The target is a bacterial low-complexity protein, or possibly one domain of it.

Target sequence: MTQLTREEIIKKYENGESFKGLDLSGIDLSYENLKGADFSGADLSEAHLQNANLEGANFKDARLSNAFMFGANLAGTNFENANVSEGNLQDTNLEKANFKNASLFHAKLFGVQAENTNFENANLETGRMKRSNFRNSSFVGANLSCAHLERSDLRDANLDKSNLSGAFLKAAKMENTTMEGANTENLSQ

Starting binder sequence: MKKEWLSKEEIRELKKKYPKAPKPRTKPHKKDGIIFYETELKLPGGEIINFYVSDEDLPELKFN

Predicted complex (target, then binder):
């Protein structure tokens, strides 16, 4: 199966076509406008998506392990069940994005704007999430063990039932944050 | 290819010298498990500077 080129993807996008389930591993779509594109179930492992406009794009069930997404606009995206392990999402706009059940294991999430973002049951173990805005986000049931949340804004966030064991919260803003039933063993503040 | 590696301090000096320069374009590379970034900075006069930046120093590329 021959992988589509960057040019072919742009043409298909302009025609309103879906990329559902395609093998796009390693594709370079950096700096492109792909607002609302459907990548559900696609393999985008190691893809270059830095600085792309992906607002409202659908990545449900997609594979994005080790993808470069830094600086991208990911507002309103759907990453439900996606594998984003070791992805670089630093300095992205994630406002209102959905990461329910996603893996963000060891992902770079520093400097993100993630207000009103859903991380319910996400795996954020060892995530690097410093200096990020997580206001009004949900982490219900999320695995945040050993995550780095220093200087992040967690005001009004819901961390109920999350695993915060070994997490780093020094200088985080925590007003109106809930942590009912969370594991806080060895939590560093 | 003999592009220079720029340190954190050198990148900061470029930002001071060219405060209106646009955000540089980057291309990720992975070699022997090490991630780094090939970077192209277009100066206001049209000159192009090409350099490498370490993964640790990627945040310094927030120009303009």
């Amino acid at each position: 199966m021959t992988q589509l080129t960057r040019e072919e993807i742009i043409k298909k996008y302009e025609n309103g076509e879906s990329f559902k389930g395609l093998d796009l591993s390693g594709i370079d779509l950096s700096y492109e406008n792909l607002k609302g594109a459907d990548f559900s179930g696609a393999d985008l492992s190691e893809a270059h998506l830095q600085n792309a406009n992906l607002e409202g794009a659908n990545f449900k069930d997609a594979r994005l392990s080790n993808a470069f997404m830094f600086g991208a606009n990911l507002a309103g995206t759907n990453f439900e069940n996606a594998n984003v392990s070791e992805g670089n999402l630093q300095d992205t706009n994630l406002e209102k994005a959905n990461f329910k059940n996603a893996s963000l294991f060891h992902a770079k999430l520093f400097g993100v704007q993630a207000e009103n973002t859903n991380f319910e049951n996400a795996n954020l173990e060892t995530g690097r999430m410093k200096r990020s805005n997580f206001r009004n986000s949900s982490f219900v049931g999320a695995n945040l063990s050993c995550a780095h949340l220093e200087r992040s804004d967690l005001r009004d966030a819901n961390l109920d039932k999350s695993n915060l064991s070994g997490a780093f919260l020094k200088a985080a803003k925590m007003e109106n944050t809930t942590m009912e039933g969370a594991n806080t063993e060895n939590l560093s503040q | 290819m003999k592009k220079e590696w720029l340190s954190k301090e050198e990148i900061r000096e470029l930002k001071k010298k060219y405060p209106k320069a646009p955000k540089p374009r980057t291309k990720p590379h992975k070699k022997d498990g090490i991630i780094f970034y090939e970077t192209e900075l277009k100066l206001p006069g049209g000159e192009i500077i090409n350099f490498y930046v370490s993964d640790e120093d990627l945040p310094e590329l927030k120009f303009n």

Every structure and every gain or loss in binding described here is a computational prediction, and none has been checked by experiment.

## Mutant 1: Y37->A

Binder Y37, on the second strand, lies against the target's F68 and F70. With alanine there, the design is predicted to bind far worse, and the starting design remains the current lead. No reliable binding mode emerges. A methyl group is probably too small to cover these phenylalanines.

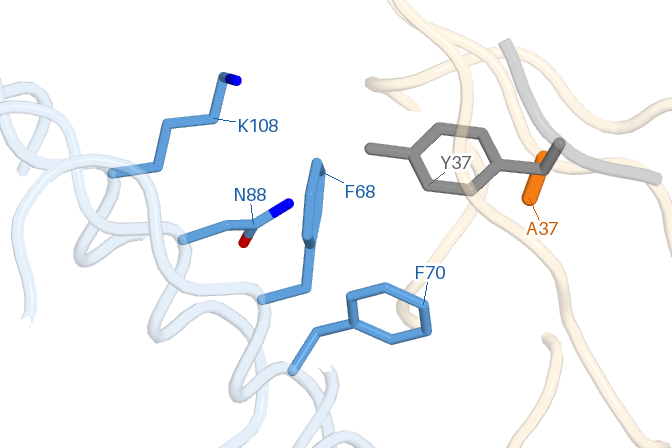
Y37->A beside target F68, F70, N88 and K108, with the old side chain gray, the new one orange and target residues blue. These views use one predicted model apiece and draw its polar contacts as dashes; the text follows the consensus of the predictions, so the two can differ.

## Mutant 2: P28->K

On the binder's first strand, P28 nestles against target H48, Q50 and F68. The lysine mutant ranks far worse and is dropped. It cannot be placed on the target with confidence, perhaps because a long, charged chain fits poorly where a compact ring sat.

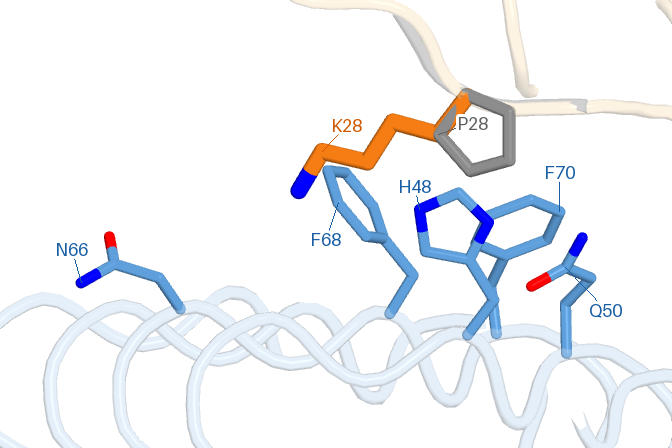
P28->K, laid onto the earlier design's pose, with target H48, Q50, N66, F68 and F70.

## Mutant 3: T26->I

Binder T26, also on the first strand, hydrogen-bonds through its backbone to target Y31 and Q50 and touches F70. This mutant is predicted to bind far better and becomes the current lead. I26 keeps the same partners, although binder K23 loses its hydrogen bond to target N51. Isoleucine retains threonine's strand-friendly branching and probably offers F70 a better nonpolar surface.

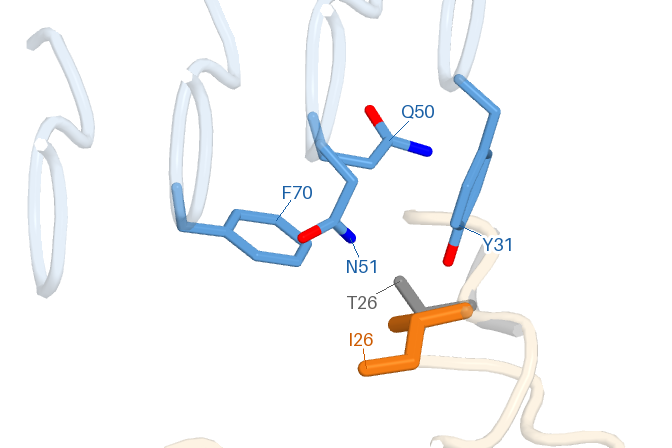
T26->I with target Y31, Q50, N51 and F70.

## Mutant 4: K62->F

K62, in the binder's second helix, rests against target D91 and forms a salt bridge with it. Phenylalanine ranks better, so the edit joins I26 in the current lead. The ring meets target F70, Q90 and D91, and binder F63 now reaches target F110. This broader packing seems to outweigh a salt bridge, which often contributes little when exposed to water.

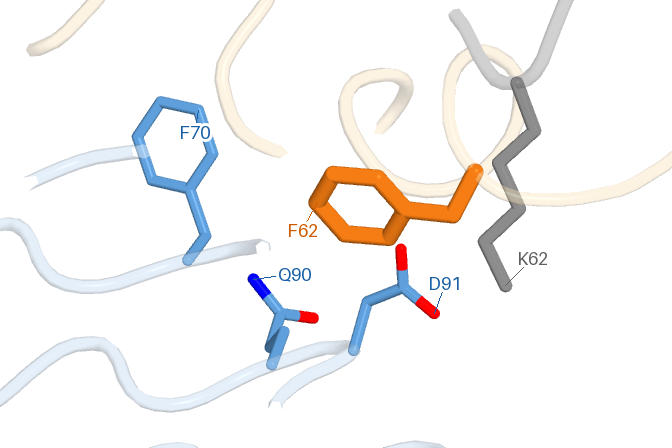
K62->F with target F70, Q90 and D91.

## Mutant 5: P24->F/L58->M

The backbone of binder loop residue P24 hydrogen-bonds to target Y31, while L58 in the second helix leans on target F70. Together the edits rank worse, and neither is kept. F24 only grazes Y31, and M58 still meets F70. Binder Y37 gains a hydrogen bond to target N88, but binder F63 leaves target F110. The lost contacts may explain the decline, though either edit could be responsible.

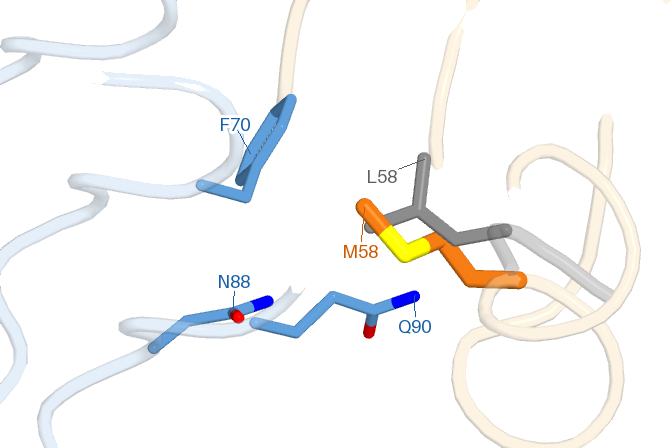
L58->M with target F70, N88 and Q90.

## Mutant 6: R25->V/I26->M

Binder R25 lies on target Y31, close to the like charge of target R6. Its neighbor I26 touches target F70 and makes backbone hydrogen bonds to Y31 and Q50. The double mutant is predicted to bind far worse and is set aside.

The new residues keep those contacts, and the charge repulsion disappears. Binder K23 gains a salt bridge to target D91 and binder Y37 a hydrogen bond to target N88, while binder L58 comes away from F70. These changes do not readily explain so large a drop, and the two edits cannot be judged separately.

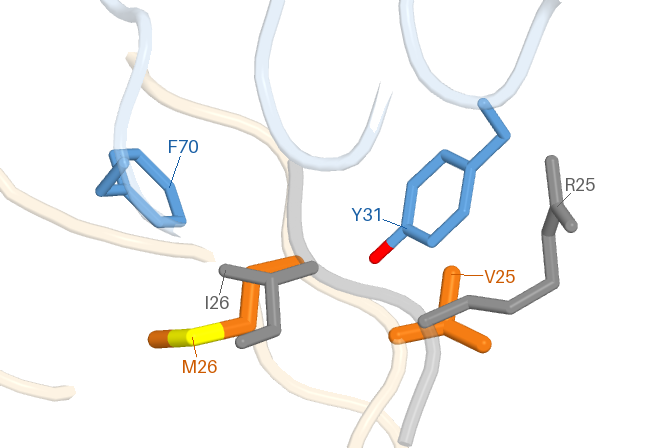
R25->V/I26->M with target Y31 and F70.

## Mutant 7: P28->S

In the current lead, binder P28 touches target H48, Q50, F68 and F70. Serine ranks far worse, so proline stays. S28 hydrogen-bonds to H48 and Q50 and still meets F68, but no longer F70, while binder K30 gains a salt bridge to target E46. The new polar contacts apparently cannot replace proline's nonpolar ring and the rigidity it gives the backbone.

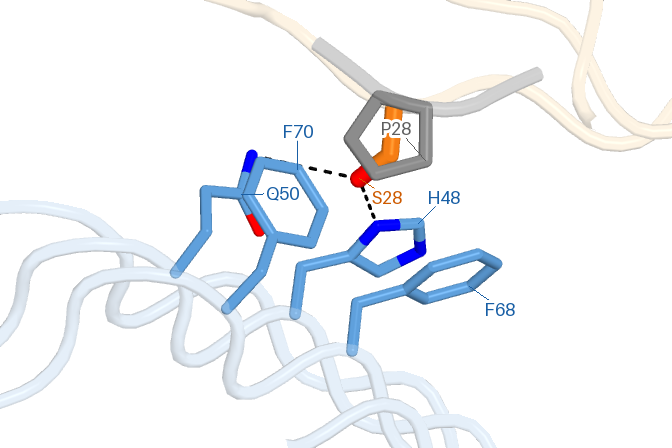
P28->S with target H48, Q50, F68 and F70.

## Mutant 8: K30->F

K30, on the binder's first strand, only brushes target E46. Predicted binding is far worse with phenylalanine, and the edit is discarded. F30 finds no lasting partner on the target. Losing a positive charge near E46 may matter, but so faint a contact hardly accounts for the size of the effect.

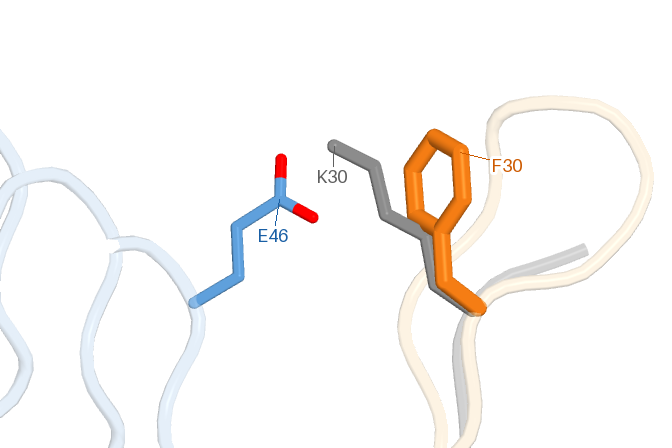
K30->F with target E46.

## Mutant 9: Y37->F

This edit removes the hydroxyl from binder Y37, whose ring sits against target F68 and F70. The mutant ranks about the same, and the current lead keeps tyrosine. F37 contacts both phenylalanines as before. Taken with the alanine result, this suggests that the ring does most of the work.

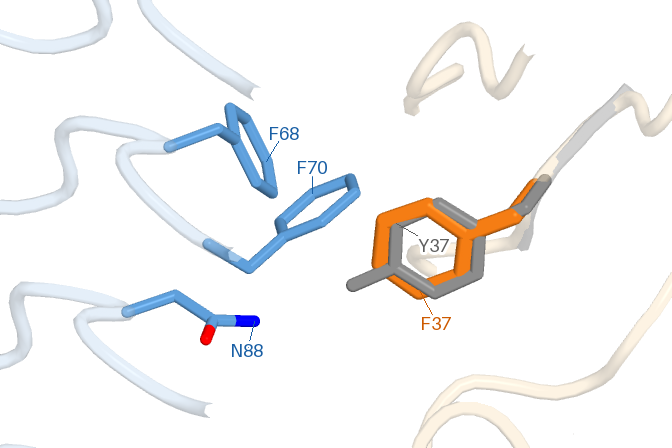
Y37->F with target F68, F70 and N88.

## Mutant 10: K27->R

Binder K27, on the first strand, makes only glancing contact with target Q50. Arginine leaves predicted binding essentially unchanged and is not adopted. R27 is just as peripheral, as might be expected when one long, positive side chain replaces another.

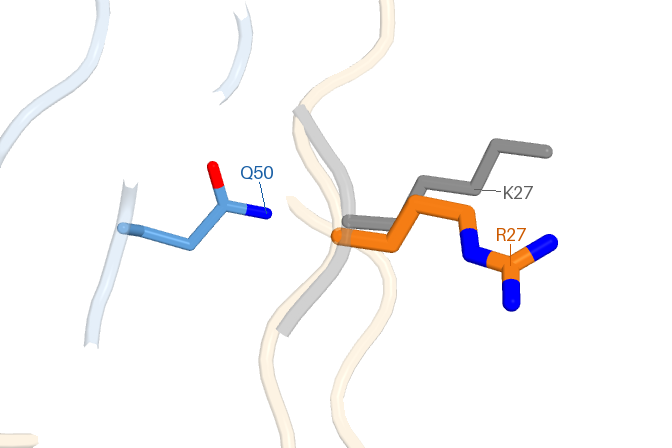
K27->R with target Q50.

## Mutant 11: P28->N

Asparagine replaces the binder proline that sits among target H48, Q50, F68 and F70. The result ranks far worse, leaving the current lead in place. The prediction settles on no dependable complex. Like lysine and serine, asparagine is polar and frees the backbone, and either property could be the cause.

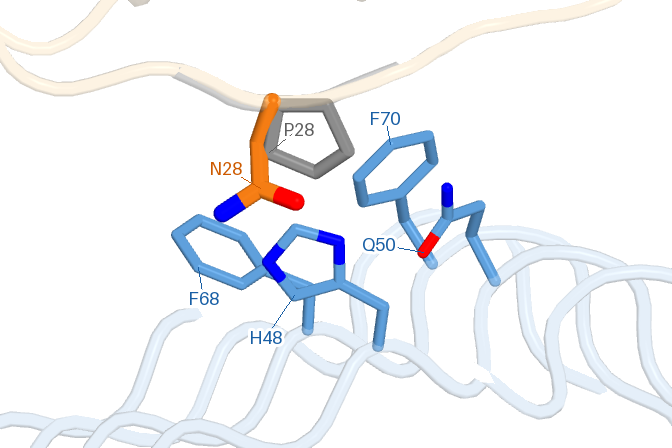
P28->N, laid onto the earlier design's pose, with target H48, Q50, F68 and F70.

## Mutant 12: F62->Y/F63->M

Binder F62 covers target F70, Q90 and D91, and F63 in the following loop touches target F110. This pair is predicted to bind worse and is not carried forward. Y62 hydrogen-bonds to target N51 and lies against F70, G71 and D91, while binder L58 takes up contact with Q90. M63 misses F110 and merely skims target R131. The shifted ring at 62 or the missing ring at 63 could each be the cost.

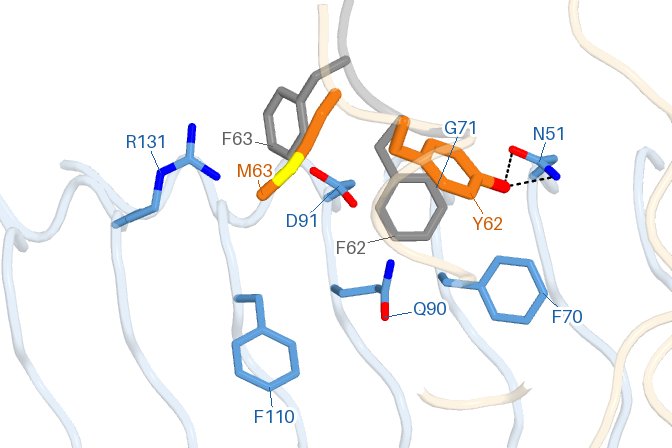
F62->Y/F63->M with target N51, F70, G71, Q90, D91, F110 and R131.

## Mutant 13: I26->Y/P28->R

Binder I26 contacts target Y31, Q50 and F70, and binder P28 contacts target H48, Q50, F68 and F70. Replacing both ranks far worse, and the mutant is dropped. No convincing bound arrangement is found. Bulkier side chains may crowd the strand off the target. Given the other results at 28, losing proline could be enough, so little can be concluded about Y26.

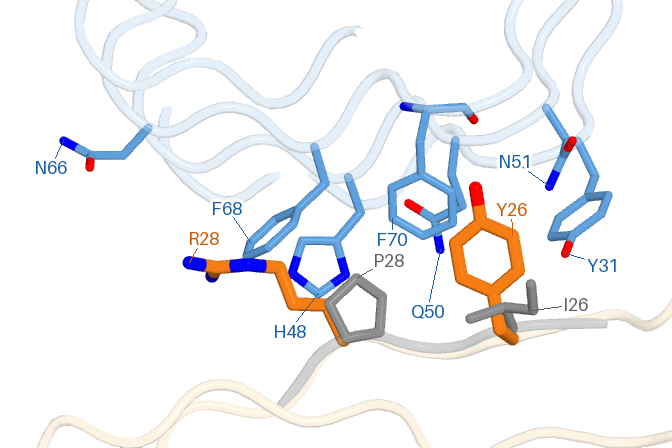
I26->Y/P28->R, laid onto the earlier design's pose, with target Y31, H48, Q50, N51, N66, F68 and F70.

## Mutant 14: D55->R

D55, in the binder's second helix, forms a salt bridge with target K108. Reversing its charge gives a design predicted to bind far worse, so aspartate is retained. The mutant's position on the target is uncertain. Arginine probably turns an attraction to K108 into a repulsion.

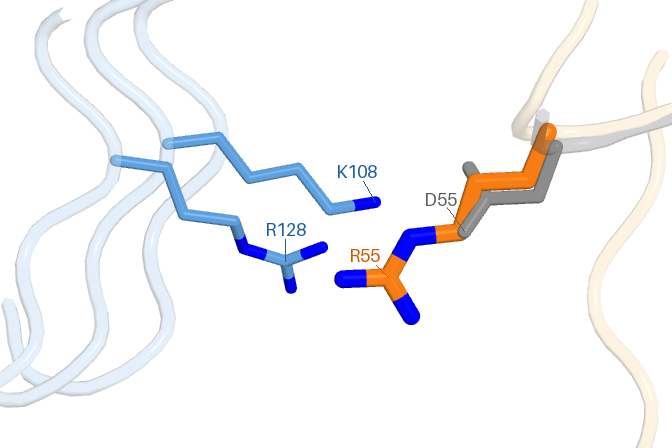
D55->R, laid onto the earlier design's pose, with target K108 and R128.

## Mutant 15: K30->R/N64->M

Binder K30 has only slight contact with target E46, and N64, at the binder's C-terminus, has no consistent partner. The mutant ranks better, and both edits enter the current lead. R30 hydrogen-bonds to the backbone of target N66, while M64 still makes no lasting contact. Arginine keeps the positive charge and offers more hydrogen-bond donors, which makes it a plausible source of the gain, but neither edit is tested alone.

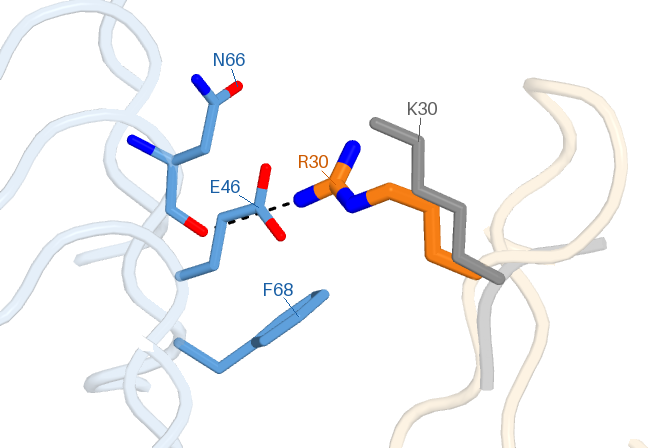
K30->R with target E46, N66 and F68.

## Mutant 16: F62->K

This edit restores the original lysine where binder F62 meets target F70, Q90 and D91. The reversion is predicted to bind worse, and phenylalanine stays. K62 regains the salt bridge to D91 but gives up F70 and Q90. As in mutant 4, aromatic packing appears to be worth more here than the charge pair.

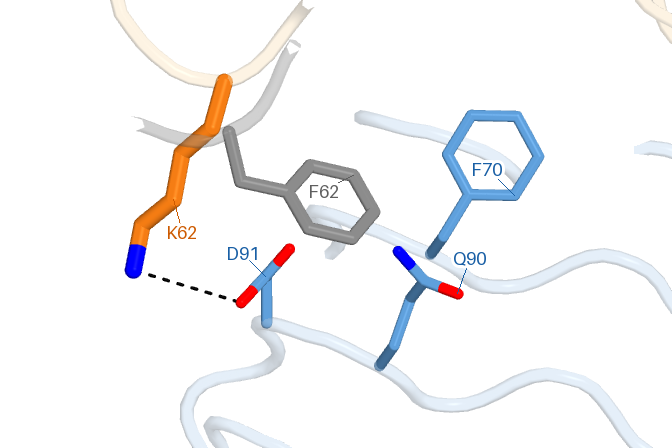
F62->K with target F70, Q90 and D91.

## Mutant 17: Y37->P

In the current lead, binder Y37 lies against target F68 and F70 and also hydrogen-bonds to N88. Proline ranks far worse and is rejected. No trustworthy complex is predicted. Like alanine, proline lacks the aromatic ring, and it may also disrupt the strand because it has no backbone NH.

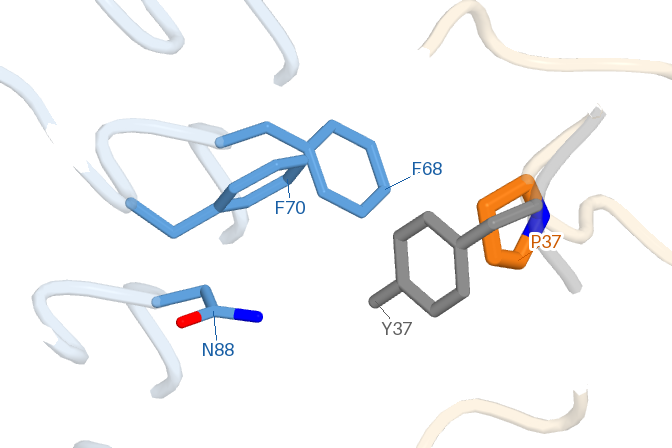
Y37->P, laid onto the earlier design's pose, with target F68, F70 and N88.

## What the target wants

The best design overall is mutant 15, which carries T26->I/K30->R/K62->F/N64->M. It is predicted to bind far better than the starting design, with a confidently modelled interface.

Final binder sequence: MKKEWLSKEEIRELKKKYPKAPKPRIKPHRKDGIIFYETELKLPGGEIINFYVSDEDLPELFFM

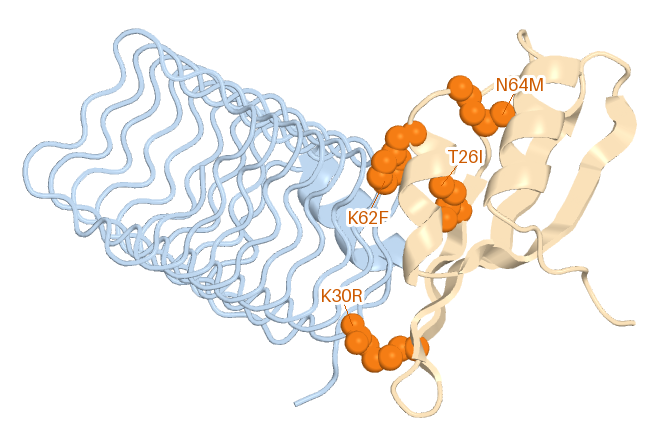
The whole final complex, with the target pale blue, the binder pale orange and side chains that differ from the start as orange spheres.

The predictions favor a binder that covers the target's loop residues F68 and F70 with closely fitting nonpolar side chains. On the binder, that means isoleucine at 26, proline at 28, an aromatic ring at 37 and phenylalanine at 62, with I35 and L58 completing the patch.

Around this center, the backbone of binder residue 26 hydrogen-bonds to target Y31 and Q50, binder R25 rests on Y31, and binder P59 meets target F110. The predictions also favor an acidic side chain at binder position 55, facing target K108, and a basic one at 30, where arginine reaches the backbone of target N66.

The edits to avoid, by these predictions, are polar or charged replacements for P28, loss of the ring at 37, phenylalanine at 30, and a positive charge at 55. An extra hydrogen bond or salt bridge is not enough in itself: at binder positions 28 and 62, mutants that gain one at the expense of packing against target F70 rank worse.